The binder covers a patch of histone acetyltransferase HPA2 from Vibrio ishigakensis made up of a protruding loop, the strands beside it and the face of a neighbouring helix. It is a 68-residue minibinder with an N-terminal tail and two helices. No design here has been made or assayed, so all structures and binding effects are computed predictions.

Target sequence: MSIISKVRIATLSDAETLLPLWLDLYRFHIAELGGKLNRAEIETQLNNYLSHPECLHLLAERNGEVVGFVAGELSRFSSPLKPSSYIGSIDHWYVSKDARELGVGRALLQKIELAFGGLGAQKVQVEVWDFNKKALKYYQKQGYRAHIQVLEKTL

Starting binder: RKRRRRDYDEDDLDELDELIRILRRLARDLTAAARINADDPRVDAEDLLELAEIYEGWADRIEEWKRQ

Predicted starting complex, target first:
Amino acid sequence: MSIISKVRIATLSDAETLLPLWLDLYRFHIAELGGKLNRAEIETQLNNYLSHPECLHLLAERNGEVVGFVAGELSRFSSPLKPSSYIGSIDHWYVSKDARELGVGRALLQKIELAFGGLGAQKVQVEVWDFNKKALKYYQKQGYRAHIQVLEKTL
Amino acid sequence: RKRRRRDYDEDDLDELDELIRILRRLARDLTAAARINADDPRVDAEDLLELAEIYEGWADRIEEWKRQ
Repeated sequence: MSIISKVRIATLSDAETLLPLWLDLYRFHIAELGGKLNRAEIETQLNNYLSHPECLHLLAERNGEVVGFVAGELSRFSSPLKPSSYIGSIDHWYVSKDARELGVGRALLQKIELAFGGLGAQKVQVEVWDFNKKALKYYQKQGYRAHIQVLEKTL
Repeated sequence: RKRRRRDYDEDDLDELDELIRILRRLARDLTAAARINADDPRVDAEDLLELAEIYEGWADRIEEWKRQ
């Protein structure tokens, strides 16, 4: 058994440590989709996930080092007392290259799913870029199924 | 599909207070379950406490948000 990763909630005090991982996630997508890295916008998104009431940002530590994260939101957060379908979303999920294949990604996903479920979420959704077949296959193995498709056509 | 920022009015602030109470109750229930099952090898008490800490931290963050 390798060293077990601890999953905990991240706060604004973790922003400096998390920013490099957020930048790596965006670089991965830019390499396939094109575009320009906008550090200021990424920092703003990171800070929003670390502070806004409806958002949940978790991180995984291994030997005191942050090696991955997951960030998402709970829909209909303002009315948790109503018997309605709350939906969690997973907006960002990343594990550093050095920590891959150690179960870190699964631990992060399972914990955010449990956290949303405890608050009454009936479903969890994720949007996956079509190019990212590896992530799509992983989510499918975890029981996710396609729910909606977004199609585009160049004019 | 991107969530936009929310403005919070008086009714929204009351709902945040209720969410804080729910989060802290969930954390207490998980902590109690971990204690009750401390000797049961089928229950991962550390995992229950980990989730309890997440809920307490979430509640703390909402309280801080409200005081801005």

The binder's second helix runs from Lys111 and Ala115 on the target's helix to Pro53 on the target's loop, while its first helix lies against target Leu119. Each variant is built on the running best and compared with it, beginning with the starting binder.

## Variant 1: position 65

Logged Trp65 to Asn. Predicted affinity for the target: greatly worsened. Trp65, late in the second helix, rests against target Pro53, and with Asn there the complex cannot be modelled reliably. Aromatic rings stack well against proline, and a small polar amide probably cannot replace that surface. The edit is dropped.

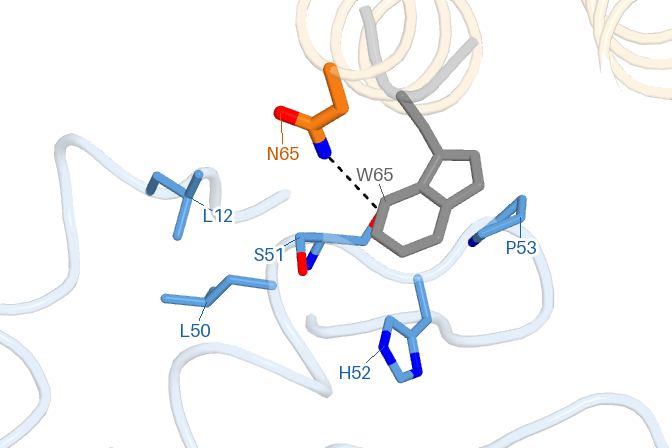
Trp65 to Asn near target His52 and Pro53, with the old side chain gray, the new one orange and target residues blue. Throughout, dashed lines are the polar contacts of just the one model drawn; some don't hold up in repeat predictions, and the text doesn't count them.

## Variant 2: position 3

The Arg3 to His variant, modelled with the target, is seemingly no different as a binder. Arg3 in the tail forms a salt bridge with target Glu73, whereas His makes no lasting contact. This charge pair apparently contributes little, and the edit is not kept.

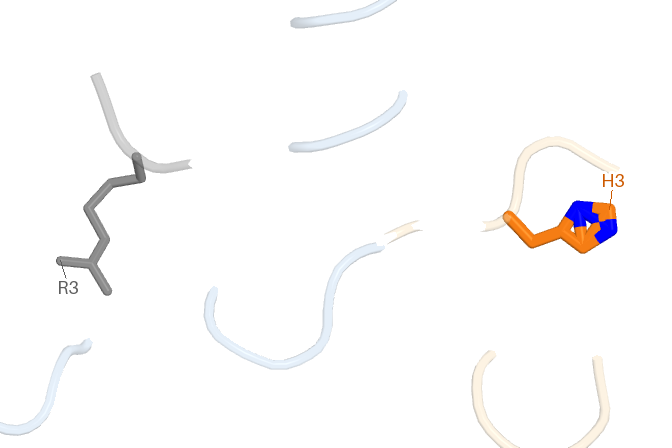
Arg3 to His, with the old binder laid onto the new pose and no target residue near enough to draw.

## Variant 3: positions 15, 47 and 51

Predicted binding verdict, Glu15 to Ile, Asp47 to Asn and Leu51 to Glu in the binder: much worsened. Glu15 has no stable target contact to lose. In the second helix, Asp47 pairs with target Lys111, and Leu51 lies against target Lys111 and Ala115. The variant yields no dependable pose. Putting a charge in that nonpolar contact may be costly, but the edits cannot be separated, and all are dropped.

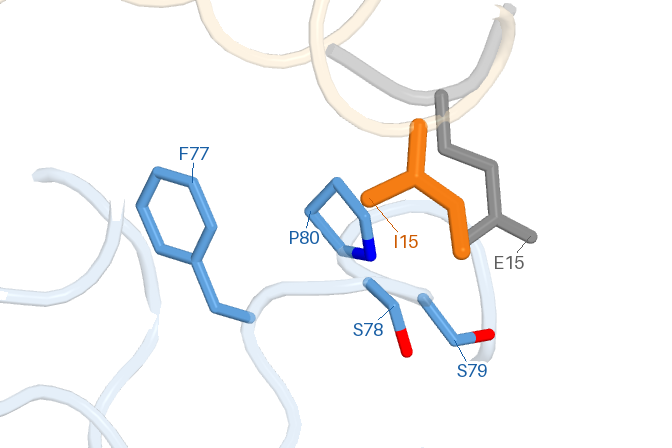
Glu15 to Ile near target Phe77, Ser78, Ser79 and Pro80, with the variant laid onto the earlier pose.

## Variant 4: position 2

Change: Lys2 to Phe. Expected effect on the binder's hold on the target: tighter. Lys2 has no settled contact, but Phe nestles among target Asn48, Tyr49, His52, Cys55 and Glu73. Binder Arg3 gains a backbone hydrogen bond to target His52, while binder Tyr8 loses its bond to target Glu54. Burying a ring in this partly aromatic site plausibly anchors the tail. This variant becomes the running best.

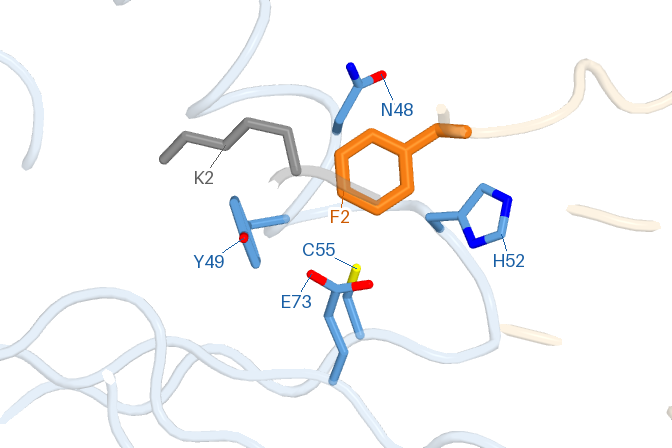
Lys2 to Phe among target Asn48, Tyr49, His52, Cys55 and Glu73, with the old binder laid onto the new pose.

## Variant 5: positions 50, 51 and 55

Logged Glu50 to Ala, Leu51 to Glu and Tyr55 to Leu. Computed affinity: worsened. Ala50 gives up a salt bridge to target Lys111 and a hydrogen bond to the backbone of target Val7. Glu51 pairs with that lysine instead, and trades target Ala115 for Leu114. Leu55 still meets target Ala115 but, lacking a hydroxyl, loses the tyrosine's bonds to the backbone of target Leu114 and Ala115. The new charge pair seems not to cover the combined losses, and nothing is kept.

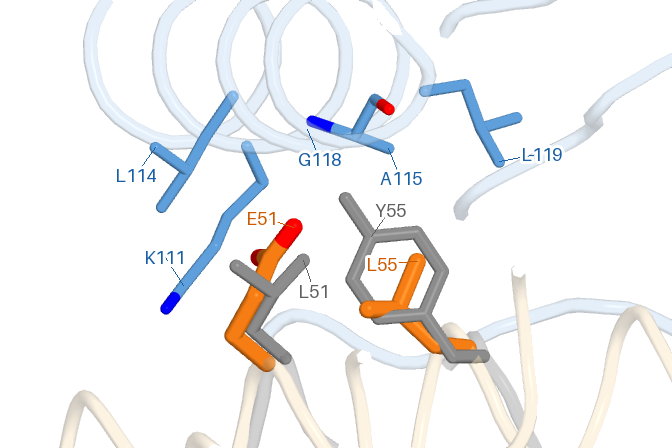
Tyr55 to Leu and Leu51 to Glu beside target Lys111, Leu114, Ala115 and Leu119.

## Variant 6: positions 16, 47 and 55

Modelled with the target, the variant carrying Leu16 to Tyr, Asp47 to Tyr and Tyr55 to Ala appears a far weaker binder. The original residues touch target Pro53, Lys111 and Ala115, respectively, and no trustworthy pose emerges without them. Added bulk at positions 16 and 47 or the missing ring and hydroxyl at 55 could be responsible. The set is discarded.

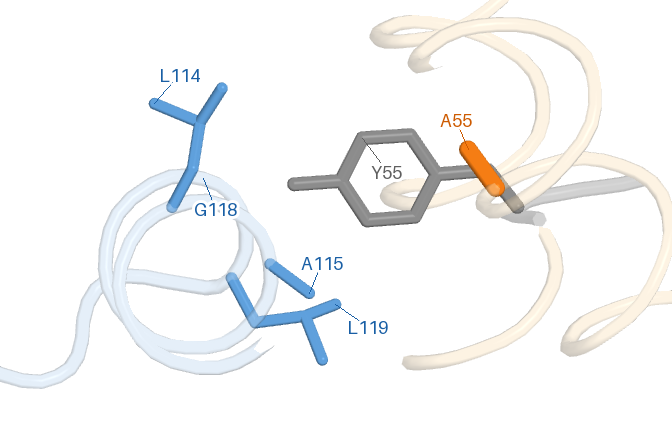
Tyr55 to Ala beside target Leu114, Ala115, Gly118 and Leu119.

## Variant 7: position 26

Predicted binding verdict, Leu26 to Asn: steady. Leu26 in the first helix leans on target Leu119, while Asn instead hydrogen-bonds to the backbone of target Gly118. Binder Phe2 also slips away from target Glu73. At this edge, a polar bond seems a fair exchange for a nonpolar contact. Leu26 stays.

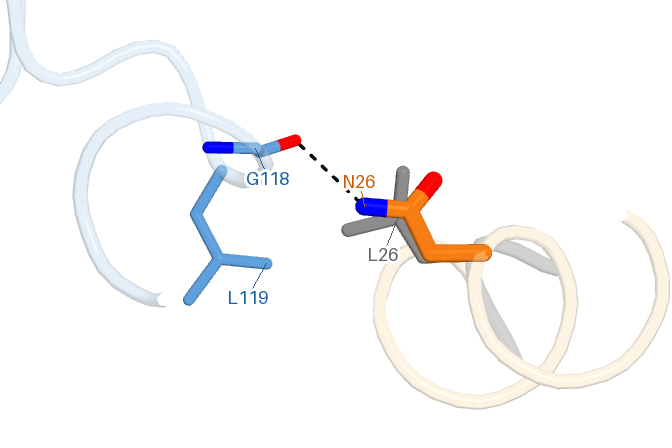
Leu26 to Asn next to target Gly118 and Leu119.

## Variant 8: position 50

Change: Glu50 to Val. Modelled hold on the target: neither tighter nor looser. Val remains against target Lys111 but forms neither the salt bridge nor the bond to the backbone of target Val7. Those polar links look dispensable, perhaps because water competes for them. The running best keeps Glu50.

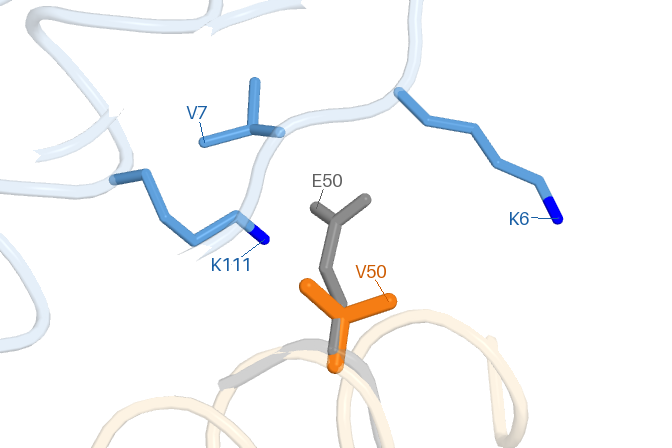
Glu50 to Val near target Lys6, Val7 and Lys111.

## Variant 9: positions 23, 26 and 53

Logged Leu23 to Arg, Leu26 to Glu and Glu53 to Tyr. Predicted affinity: worsened. Arg23 still reaches target Leu119, but Glu26 only grazes it, and Tyr53 loses a faint contact with target Lys6. The tail also shifts, taking binder Phe2 off target Asn48, Tyr49 and His52. Either that shift or the new charges beside a hydrophobic residue may explain the decline. None of the edits is kept.

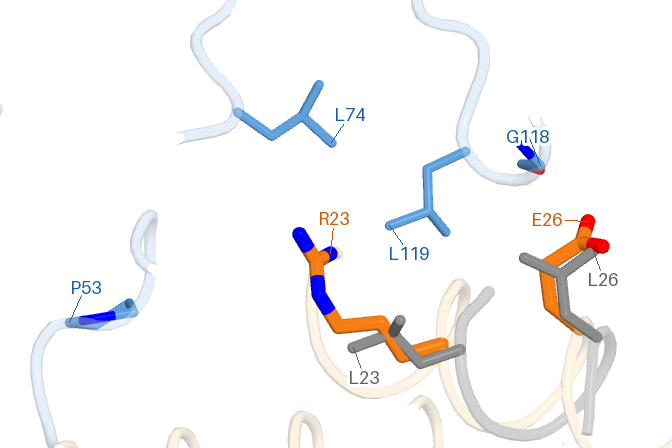
Leu23 to Arg and Leu26 to Glu near target Pro53, Leu74, Gly118 and Leu119.

## Variant 10: position 57

In the modelled complex, the Gly57 to Ala variant seems to bind about as well as the running best. The added methyl turns a marginal contact with target Ile9 into a firmer one. Alanine also generally suits helices better than glycine, yet no clear benefit shows, and Gly57 stays.

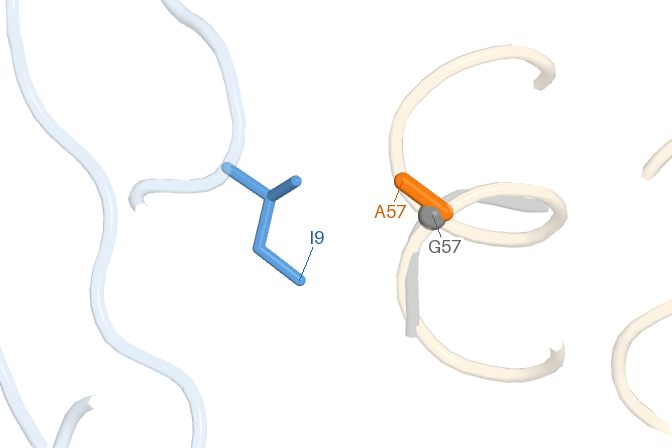
Gly57 to Ala beside target Ile9.

## Variant 11: positions 22, 26 and 58

Computed binding verdict, Ile22 to Met, Leu26 to His and Trp58 to Leu: sharply worsened. Met22 sits closer against target Leu119, and His26 leaves that residue to bond with the backbone of target Gly118. Leu58 retains target Ile9, Leu56 and Leu119, but loses the tryptophan's contact with target Phe116 and its hydrogen bonds to the backbone of target Pro53 and Cys55. Losing this large central anchor is the likeliest cause, though it is not tested alone. The set is dropped.

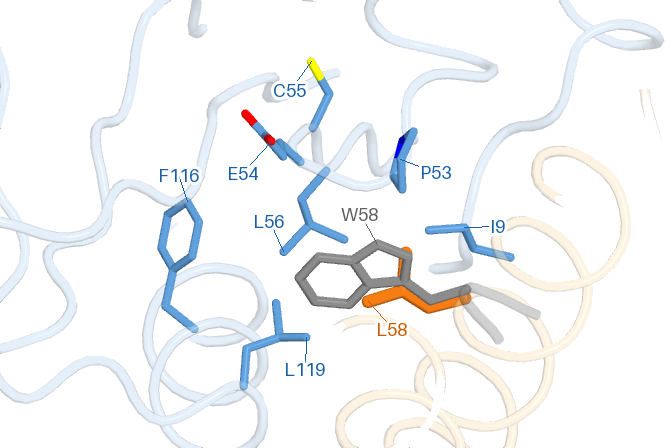
Trp58 to Leu among target Ile9, Pro53, Cys55, Leu56, Phe116 and Leu119.

## Variant 12: position 23

Change: Leu23 to Trp. Expected hold on the target: much looser. Both side chains touch target Leu119, but with Trp, binder Leu26 loses that residue and binder Glu50 leaves target Val7. New polar contacts elsewhere do not compensate. The bulky ring may disturb how the helices sit, although the contacts do not fully explain so large a drop. Leu23 stays.

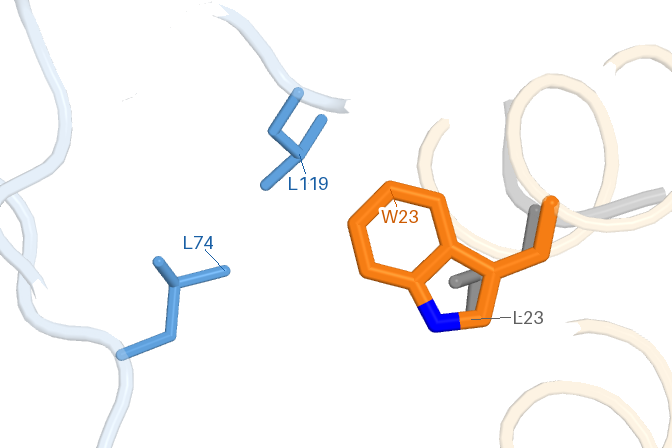
Leu23 to Trp near target Leu74 and Leu119.

## Variant 13: position 50

Logged Glu50 to Phe. Modelled affinity: worsened. Phe touches target Val7 and Lys111 without the glutamate's polar bonds. Binder Ile54 shifts from target Leu58 and Lys111 to Ile9, and binder Leu19 loses target Leu119. Since Val gives up the same polar bonds at no evident cost, the ring's bulk is the more probable problem. The edit is dropped.

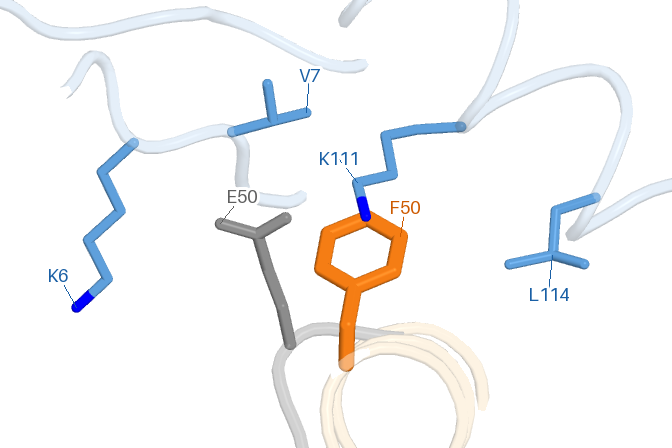
Glu50 to Phe near target Lys6, Val7, Lys111 and Leu114.

## Variant 14: position 57

The Gly57 to Ile variant is predicted to bind much like the running best. Ile makes fuller contact with target Ile9, and binder Ile54 joins it there, but binder Glu50 loses its close fit against target Val7 and Lys111. As with Ala, the position seems to accept a nonpolar side chain without rewarding it. Gly57 is retained.

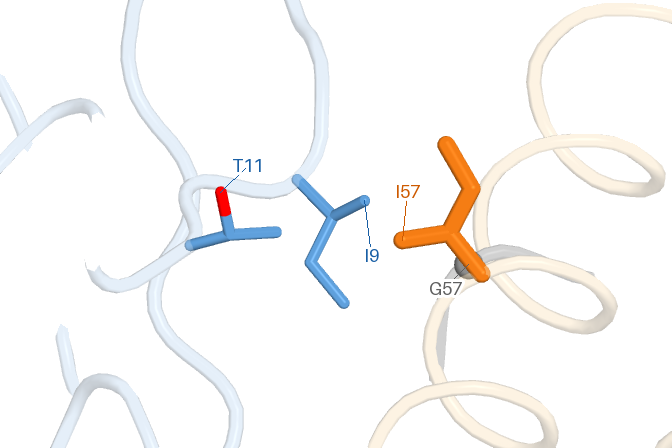
Gly57 to Ile near target Ile9 and Thr11.

## Variant 15: positions 3, 8 and 26

Predicted binding verdict, Arg3 to Tyr, Tyr8 to Phe and Leu26 to Lys: worsened. Tyr3 moves in among target Asn48, Tyr49, His52, Cys55 and Glu73, and binder Phe2 loses much of that site. Phe8 keeps target Pro53 but cannot hydrogen-bond to target His52, and Lys26 exchanges target Leu119 for a bond to the backbone of target Gly118. The neighbouring rings may compete for one site, though no single edit can be blamed. None is carried forward.

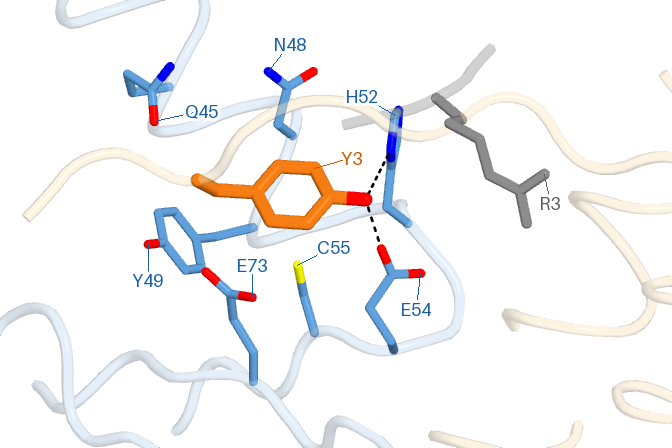
Arg3 to Tyr among target Asn48, Tyr49, His52, Glu54, Cys55 and Glu73, with the old binder laid onto the new pose.

## Variant 16: positions 47, 61 and 65

Change: Asp47 to Ser, Arg61 to Gln and Trp65 to Phe. Predicted hold on the target: tighter. Ser47 replaces the salt bridge to target Lys111 with hydrogen bonds. Gln61 keeps the arginine's bonds to the backbone of target His52 and Cys55, loses the one to Pro53, and adds contact with target Leu50. Phe65 covers target His52 and Pro53 as Trp does, supplying the ring that Asn lacks. Binder Ile54 gains target Leu56, while binder Glu50 leaves target Val7. Smaller side chains may let the helix seat better, but the credit belongs to the set. This variant becomes the running best.

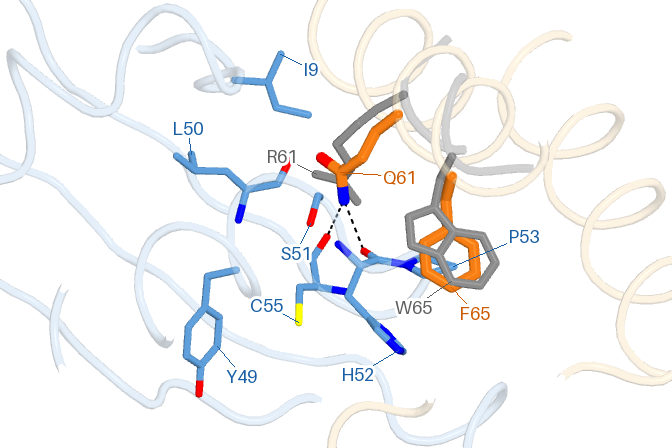
Arg61 to Gln and Trp65 to Phe beside target Leu50, Ser51, His52, Pro53 and Cys55.

## What the target wants

The best design overall carries Lys2 to Phe, Asp47 to Ser, Arg61 to Gln and Trp65 to Phe. It is predicted to bind far better than the starting binder, with a confidently modelled interface.

Final binder: RFRRRRDYDEDDLDELDELIRILRRLARDLTAAARINADDPRVDAESLLELAEIYEGWADQIEEFKRQ

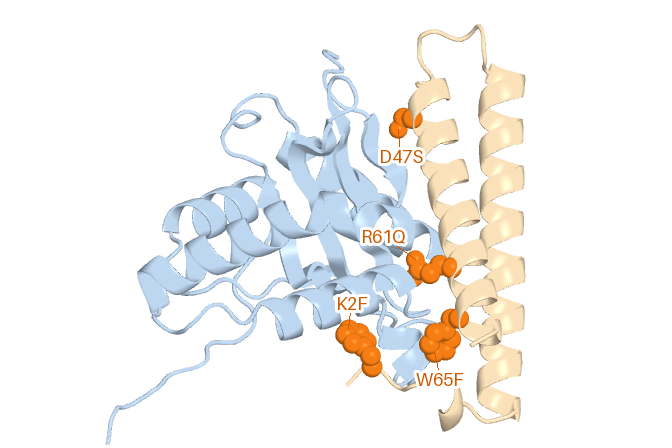
The final complex, with the target pale blue, the binder pale orange and side chains that differ from the start as orange spheres.

The predictions favor aromatic anchors in the binder: Phe2 beside target Tyr49 and His52, and a ring at position 65 over target Pro53. They also favor keeping Trp58 and Tyr55, which combine nonpolar contact with hydrogen bonds to the target's backbone, although both are only edited alongside other positions.

Around these, the favored design has aliphatic side chains: binder Leu19 and Leu23 against target Leu119, binder Leu51 against target Ala115, and binder Ile54 against target Leu56 and Leu58. Neutral hydrogen-bonding residues fit at binder positions 47 and 61, at least together with Phe65. There is latitude for His at binder position 3, Asn at 26, Val at 50, and Ala or Ile at 57, and the salt bridges tested singly appear expendable.

The predictions disfavor a small polar residue at binder position 65 and bulky rings at 23 or 50. More tentatively, they count against charges at 23 or 51, smaller residues at 55 or 58, and a second ring beside Phe2.